Biochemist: This site sets arginines and other polar groups beside exposed leucines, mostly on loops. How does a nanobody satisfy both kinds of chemistry? The target is a DUF192 domain-containing protein from Actinomycetota, possibly just one domain of it.

Target: MREVRIVNLTRDSVLAEKAAVAETPGSRRRGLLGTDCLETGGGLLILPCRQVHTFGMRYPIDVVFVDESWAVRRVSHNMKPGRLGALVLSSRAVIELPAGRAMDTQTQAGDILDALPVRGRR

Starting nanobody: QVQLVETGGGLVQAGGSLRLSCAASGNTSSITAMGWYRQAPGKQRELVAAISSEGEIYYADSVQGRFTISRDNAKNAVYLQMNSLTPEDTAVYFCNALVLRLISHAAPEDYWGQGTQVTVSS

Here is the predicted structure of the unmutated complex.
Amino acid sequence: MREVRIVNLTRDSVLAEKAAVAETPGSRRRGLLGTDCLETGGGLLILPCRQVHTFGMRYPIDVVFVDESWAVRRVSHNMKPGRLGALVLSSRAVIELPAGRAMDTQTQAGDILDALPVRGRR
Amino acid sequence: QVQLVETGGGLVQAGGSLRLSCAASGNTSSITAMGWYRQAPGKQRELVAAISSEGEIYYADSVQGRFTISRDNAKNAVYLQMNSLTPEDTAVYFCNALVLRLISHAAPEDYWGQGTQVTVSS
């Protein structure tokens, strides 16, 4: 699975240094299921995606919804296991992060994000 | 297990109107949103309008104020009233349904109709 660095251009901050990209039907369906945690600095970018759920997950996450312009449309903080997430009709992609990461970076609706190459890695 | 049938496409003069209809059948209880995408030759499929099962509505900027999406919950049908049409609206229009599957899957699945041609002549 390819990896990207996700940044918040509005806040001049990094949401994920190394996020996996789920862009196939199988990877989108699987998401983070079967994992025990997200690594610090990690995340999952799901595209296309307008909704997620956490049934079968073992830990909480932050969920960030972005539209075609990479503008944040919604942030769901600390989404616990066993939940059906919000449906965001304008969303093109969803970014899943360790719980608390969106708050730590002050990421909110209207912020502009970007996906960049992972820095300093091969 | 969701089948989508579009009707209502055709040829219309610029400034004219068309109404698209889409009926869903099969296992419709898991549909969380329905909507319309369009694809012009050589372009990517783009979201035009969507309506959630709870009645939330989204329009693309290019159609805002000219197109109206509506839903008949009893019939599992969605409609797109397209007014003030221009040649730029010429495309194949696809009905879409977003289906949430909770068991062993993290993200909902998109289902598509066969598409209906809309052609707007100047």
């Amino acid at each position: 699975m390819r990896e990207v660095r996700i940044v918040n251009l509005t806040r001049d901050s990094v949401l994920a240094e190394k996020a996996a990209v789920a862009e196939t039907p199988g990877s989108r369906r699987r998401g983070l299921l079967g994992t025990d945690c997200l690594e610090t600095g990690g995340g999952l970018l799901i595209l296309p995606c307008r909704q997620v759920h956490t049934f079968g997950m073992r830990y909480p996450i932050d969920v960030v919804f972005v539209d075609e312009s990479w503008a944040v449309r919604r942030v769901s903080h600390n989404m616990k296991p066993g939940r059906l997430g919000a449906l965001v009709l304008s969303s093109r992609a969803v970014i899943e992060l360790p719980a608390g990461r969106a708050m730590d970076t002050q990421t909110q609706a209207g912020d502009i994000l970007d996906a960049l190459p992972v820095r300093g890695r091969r | 297990q969701v089948q989508l049938v579009e009707t209502g496409g055709g040829l219309v003069q610029a400034g004219g109107s068309l109404r698209l209809s889409c009926a869903a059948s099969g296992n419709t209880s898991s549909i969380t949103a329905m909507g319309w995408y369009r694809q012009a030759p050589g372009k990517q499929r783009e979201l035009v309008a969507a309506i959630s099962s709870e009645g939330e509505i989204y329009y693309a900027d290019s159609v805002q104020g000219r197109f109206t999406i509506s839903r008949d919950n009893a019939k599992n049908a969605v409609y797109l009233q397209m007014n003030s049409l221009t040649p730029e609206d010429t495309a194949v229009y696809f009905c879409n349904a977003l289906v949430l599957r909770l068991i062993s899957h993290a993200a909902p699945e998109d289902y598509w109709g066969q598409g209906t041609q809309v052609t707007v002549s100047s």

Structural biologist: In the starting model, the binder's CDR2 covers target L89 and S90, while CDR3 meets target R29, R50, Q51, H53 and L84. All structures and binding effects here are model predictions, not experimental findings. Numbering is sequential along each chain, without an antibody scheme. Substitutions are always in the binder, and each mutant is built on and compared with the running best.

Biochemist: What does P108→V do? That CDR3 proline rests against target Q51.

Structural biologist: The mutant ranks far higher and becomes the running best. Valine keeps that contact, and binder E56, H105 and A107 gain packing on target L89, V52 and Q51, respectively. Binder N96 loses its hydrogen bond to target R50, and binder L100 leaves target L84. Removing the proline ring may let the loop settle more comfortably.

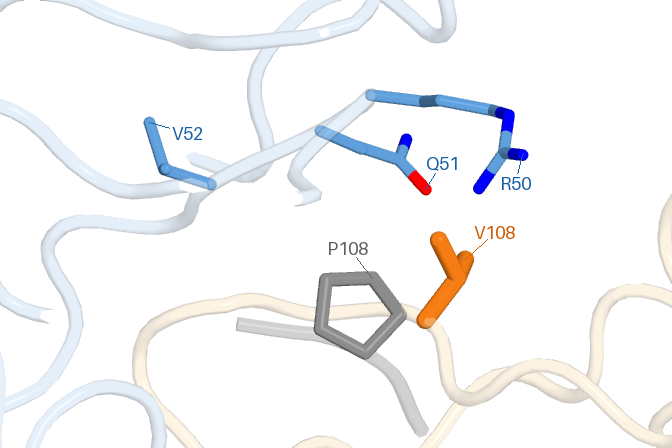
P108→V near target R50, Q51 and V52, with the old side chain gray, the new one orange and target residues blue. In every panel, a dashed line is a polar contact in that particular model; the text follows the consensus of the predictions, so the two can differ.

Biochemist: And L102→R + S104→G in CDR3? Both original residues make backbone hydrogen bonds with target H53, and the serine also packs against target R29.

Structural biologist: By the model, this mutant is much less likely to bind. Glycine keeps the hydrogen bond but loses the packing, arginine finds no stable partner, and binder R101 ends up near target R29. Charge repulsion or a looser loop could be responsible.

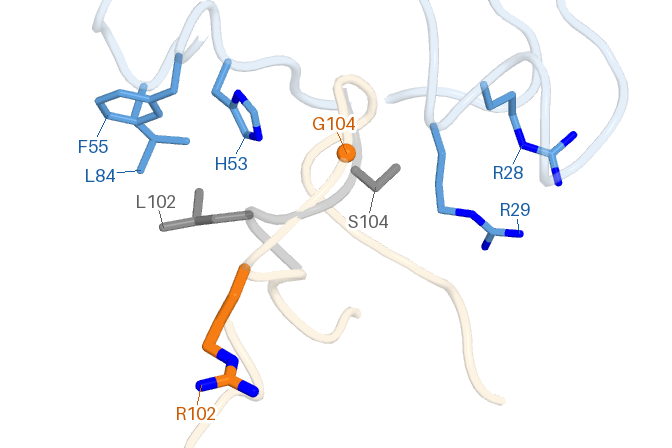
L102→R + S104→G with target R28, R29, H53, F55 and L84.

Biochemist: In CDR2, S52 touches target L89, and Y58 covers target L89 and S90. What about S52→F + Y58→H?

Structural biologist: It ranks far worse. No reliable pose emerges, so contacts cannot tell us which substitution matters.

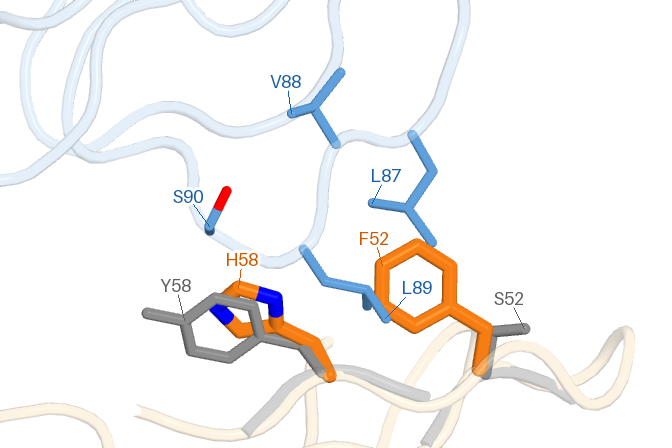
S52→F + Y58→H overlaid on the earlier design's pose, with target L87, V88, L89 and S90.

Biochemist: How does S104→D fare, at the serine touching target R29 and H53?

Structural biologist: It is predicted to be deleterious. Aspartate keeps both interactions, so the contacts leave the decline unexplained. It forms no salt bridge, despite the neighboring arginine.

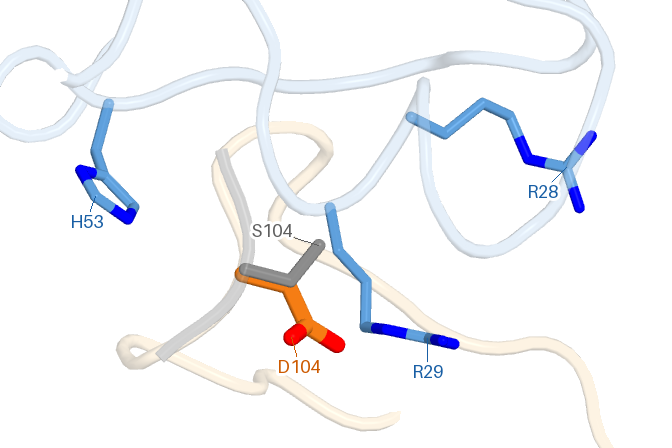
S104→D beside target R28, R29 and H53.

Biochemist: Take A50→Y + L102→T. The CDR2 alanine packs against target L89, and the leucine has its backbone bond to target H53.

Structural biologist: That pair ranks much lower, and the model cannot place it with confidence. Tyrosine may be too bulky, or threonine may disturb CDR3; this mutant cannot separate the two.

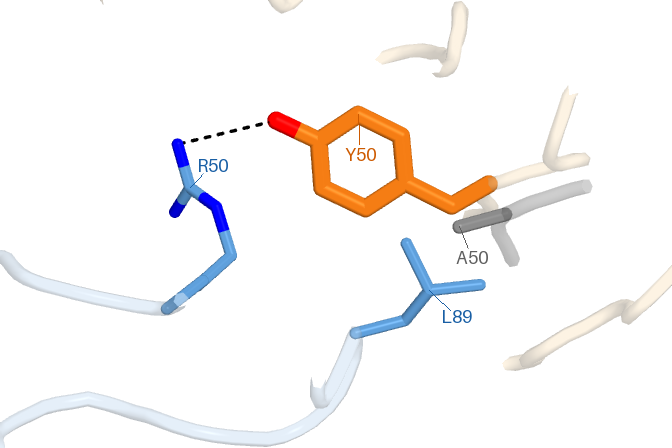
A50→Y with target R50 and L89.

Biochemist: What about Y58→H alone, over target L89 and S90?

Structural biologist: The prediction is neutral, and the running best keeps its tyrosine. Histidine covers the same two residues, suggesting that a smaller aromatic ring suffices.

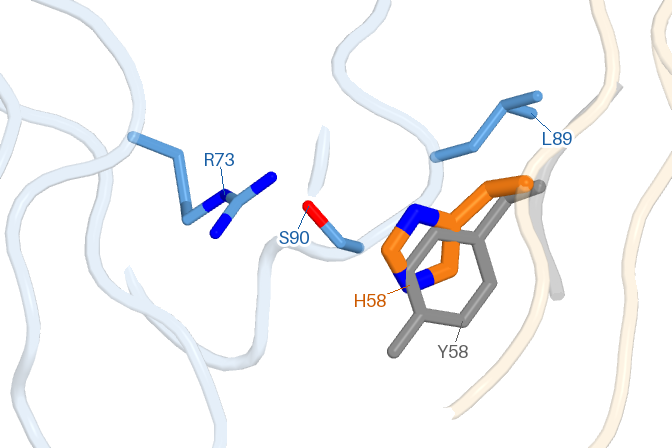
Y58→H near target R73, L89 and S90.

Biochemist: And S52→F alone, where serine meets target L89?

Structural biologist: It ranks far lower, enough to account for the earlier pair's decline. Phenylalanine reaches target L87 and L89, and binder L47, L98 and V108 gain contacts with that patch. However, binder A50 and E56 lose target L89, and binder Y58 loses target S90. The large ring probably displaces CDR2.

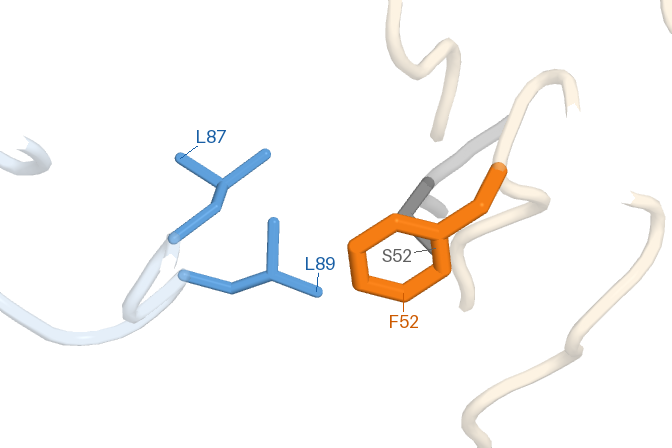
S52→F beside target L87 and L89.

Biochemist: What happens with L102→F, at the leucine whose backbone bonds to target H53?

Structural biologist: Binding becomes less likely, by the model. The hydrogen bond survives and the ring adds packing on target L84, so the contacts offer no clear reason.

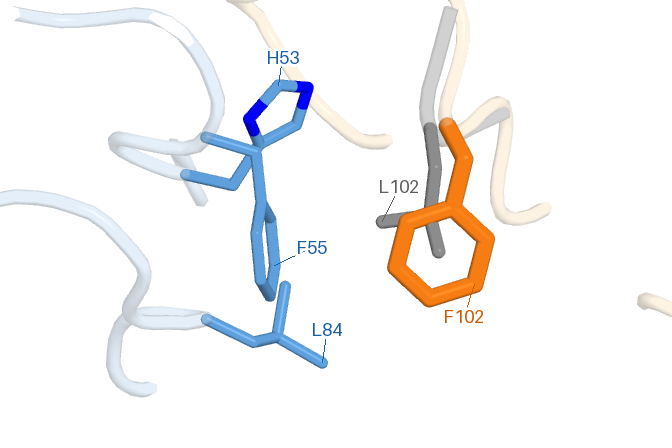
L102→F with target H53, F55 and L84.

Biochemist: Consider T32→I + S104→G. The CDR1 threonine grazes target L87, while the serine contacts target R29 and H53.

Structural biologist: This mutant ranks much worse. Isoleucine packs against target L87, but glycine again keeps only the backbone bond, and binder H105 loses its packing on target L33. Both glycine mutants decline sharply, which casts suspicion on glycine without isolating it.

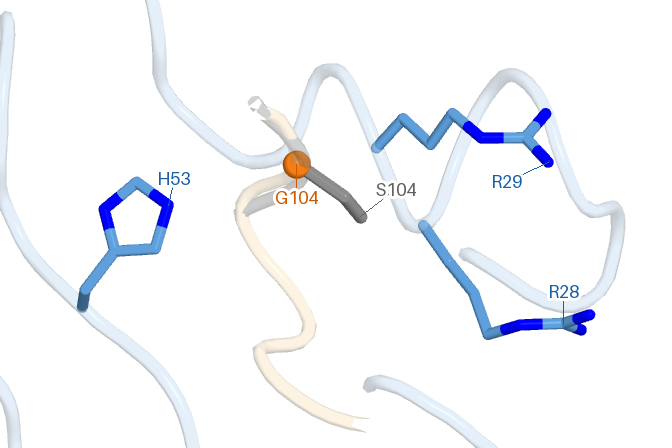
S104→G near target R28, R29 and H53.

Biochemist: In CDR3, A107 pairs backbone to backbone with target Q51 and packs against target Q51 and V52. What does A107→L do?

Structural biologist: The model predicts it to be strongly deleterious. Leucine keeps those contacts and adds target H53 and L84, but binder H105 loses target L33 and binder V108 loses target Q51. The extra bulk seems to push its neighbors out of place.

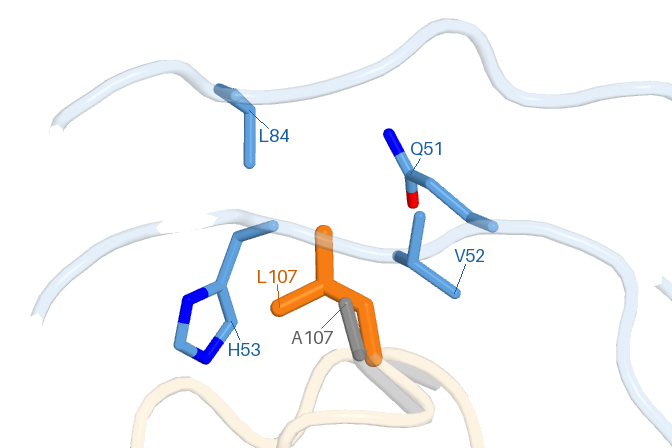
A107→L among target Q51, V52, H53 and L84.

Biochemist: And I57→V, at a CDR2 residue that only brushes target L89?

Structural biologist: The ranking hardly moves, and the substitution is not kept. Valine is equally peripheral, which probably explains the tolerance, although binder L100 regains target L84.

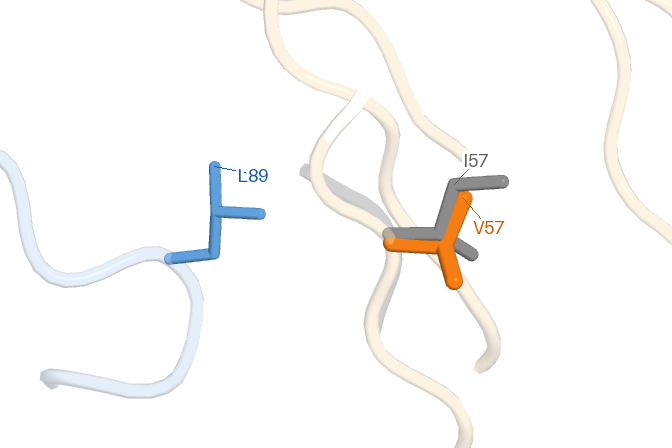
I57→V near target L89.

Biochemist: What about V108→D + E109→Q in CDR3? The valine packs against target Q51, and the glutamate has no persistent contact in the running best.

Structural biologist: The pair is predicted to be beneficial and becomes the running best. Aspartate has no stable partner, while glutamine packs against target P48. Binder T32 and L100 gain a hydrogen bond and packing, respectively, with target Q51. Target R50 bonds to binder N96 again, giving up binder Y37 and its salt bridge with binder D110, and binder A107 leaves target V52. Shifting the negative charge may reseat the loop, but neither substitution can be credited alone.

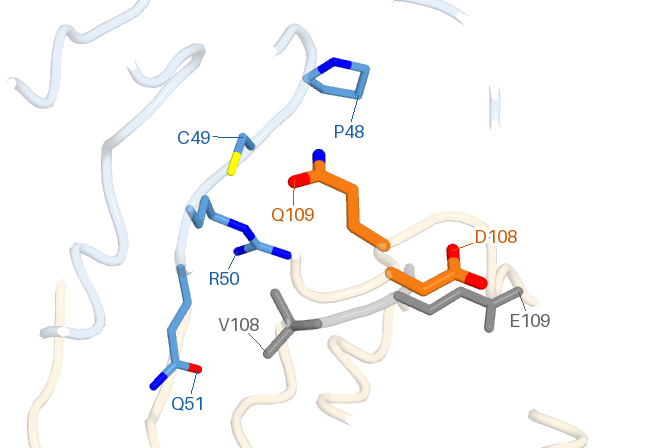
V108→D + E109→Q with target P48, C49, R50 and Q51.

Biochemist: L98 in CDR3 lies against target R50. How does L98→F compare?

Structural biologist: It ranks far below the running best. Phenylalanine touches target R50 and L87, and binder D108 and D110 form salt bridges with that arginine. Yet the new hydrogen bonds from binder T32 and N96 disappear, as does binder L100's packing on target Q51. That arrangement may matter more than the added charge pairs.

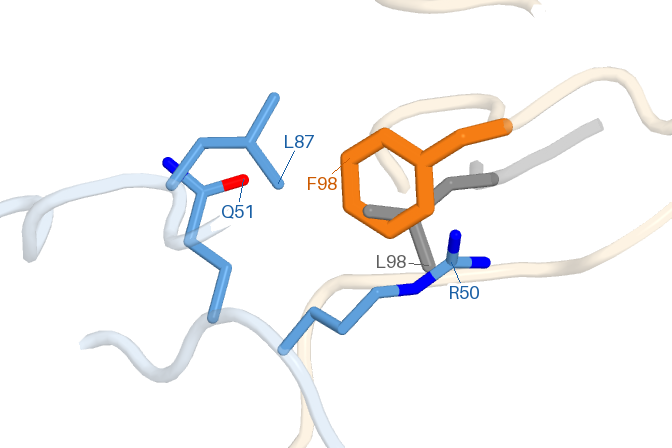
L98→F beside target R50, Q51 and L87.

Biochemist: And A33→I + L100→E? The CDR1 alanine skims target L87 and L89, and the CDR3 leucine packs against target Q51, H53 and L84.

Structural biologist: The model finds binding far less likely and gives no dependable pose. Burying a carboxylate could be costly, as could crowding from isoleucine.

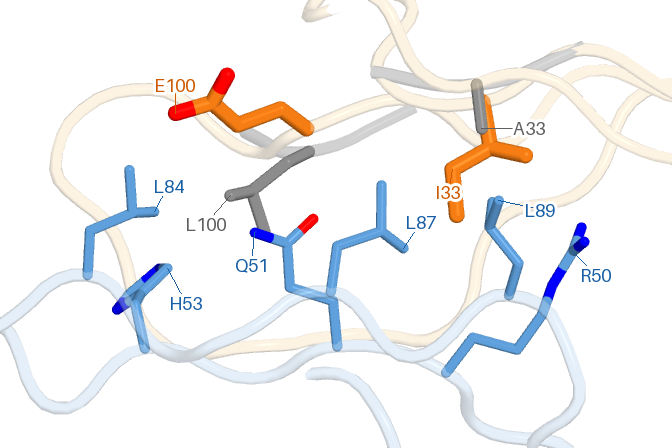
A33→I + L100→E overlaid on the earlier design's pose, with target R50, Q51, H53, L84, L87 and L89.

Biochemist: What does L100→F do at that same meeting of target Q51, H53 and L84?

Structural biologist: It ranks much lower. The ring keeps target Q51 and L84 but misses target H53, and binder T32, N96 and R101 all lose hydrogen bonds. Binder Y37, L102 and D108 gain contacts with target R50, H53 and R28, respectively, apparently without compensating. Leucine's shape seems to matter beyond its hydrophobicity.

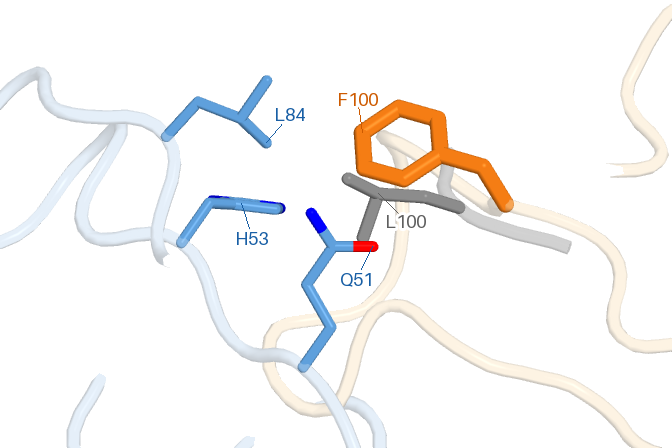
L100→F with target Q51, H53 and L84.

Biochemist: How about Y58→L + N96→D? The tyrosine covers target L89 and S90, and the CDR3 asparagine hydrogen-bonds to target R50.

Structural biologist: The predicted effect is strongly deleterious. Leucine retains the tyrosine's partners, but aspartate makes only glancing contact with target R50. Binder A50 also loses target L89, and binder Q109 loses target P48. Either the missing ring or the lost hydrogen bond could contribute.

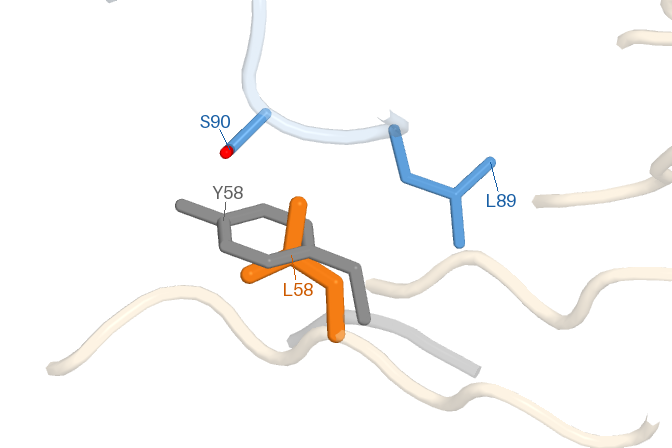
Y58→L beside target L89 and S90.

Biochemist: And A50→V + I103→E? The alanine sits against target L89, and the CDR3 isoleucine just brushes target R29.

Structural biologist: They rank about level with the running best and are not carried forward. Valine keeps the packing, and glutamate only skims target R29 and L33. Binder S52 gains contact with target L89, while binder Y37 replaces N96 in bonding to target R50. Both positions may be tolerant, unless their effects cancel.

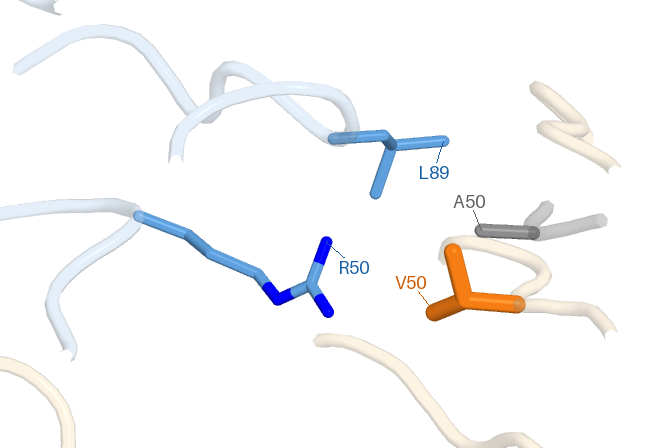
A50→V near target R50 and L89.

Biochemist: What about L98→E + A107→L? The leucine packs against target R50, and the alanine has packing and a backbone bond with target Q51.

Structural biologist: The mutant ranks far worse, with no trustworthy pose. A107→L was already strongly deleterious in the earlier background, so we cannot judge the glutamate separately.

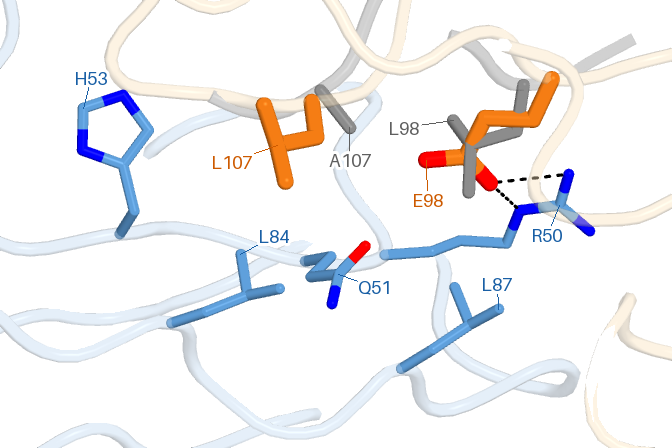
L98→E + A107→L with target R50, Q51, H53, L84 and L87.

Biochemist: Which design comes out best overall?

Structural biologist: The one carrying P108→D + E109→Q, reached through valine at 108. It ranks far above the start, and its predicted interface is moderately confident.

Final nanobody: QVQLVETGGGLVQAGGSLRLSCAASGNTSSITAMGWYRQAPGKQRELVAAISSEGEIYYADSVQGRFTISRDNAKNAVYLQMNSLTPEDTAVYFCNALVLRLISHAADQDYWGQGTQVTVSS

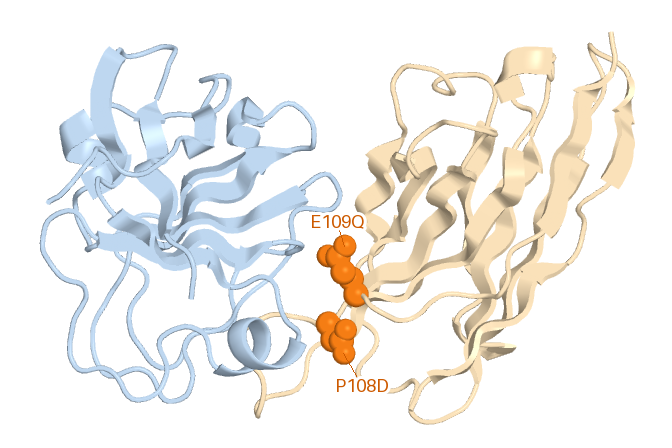
The final complex, with the target pale blue, the binder pale orange and side chains differing from the start as orange spheres.

Biochemist: So what does this target want from a binder?

Structural biologist: The predictions favor a CDR3 whose backbone, at 101, 102 and 104 to 107, hydrogen-bonds along target R28, R29, Q51 and H53. Binder H105 also packs among target G31, L33 and V52 and bonds to target E96, though no mutant tests it. The models prefer leucine at binder 98 against target R50, at 100 against target Q51, H53 and L84, and at 102 against target F55. They favor small S104 and A107, and the D108 and Q109 pair, with binder T32 and N96 providing hydrogen bonds to target Q51 and R50.

Over target L89, they favor serine at binder 52, accept alanine or apparently valine at 50, and take tyrosine or histidine at 58. They argue against phenylalanine at binder 52, 98, 100 or 102, leucine at 107, and aspartate or possibly glycine at 104. Extra bulk or acidity does not reliably help, even beside the target's leucines and arginines.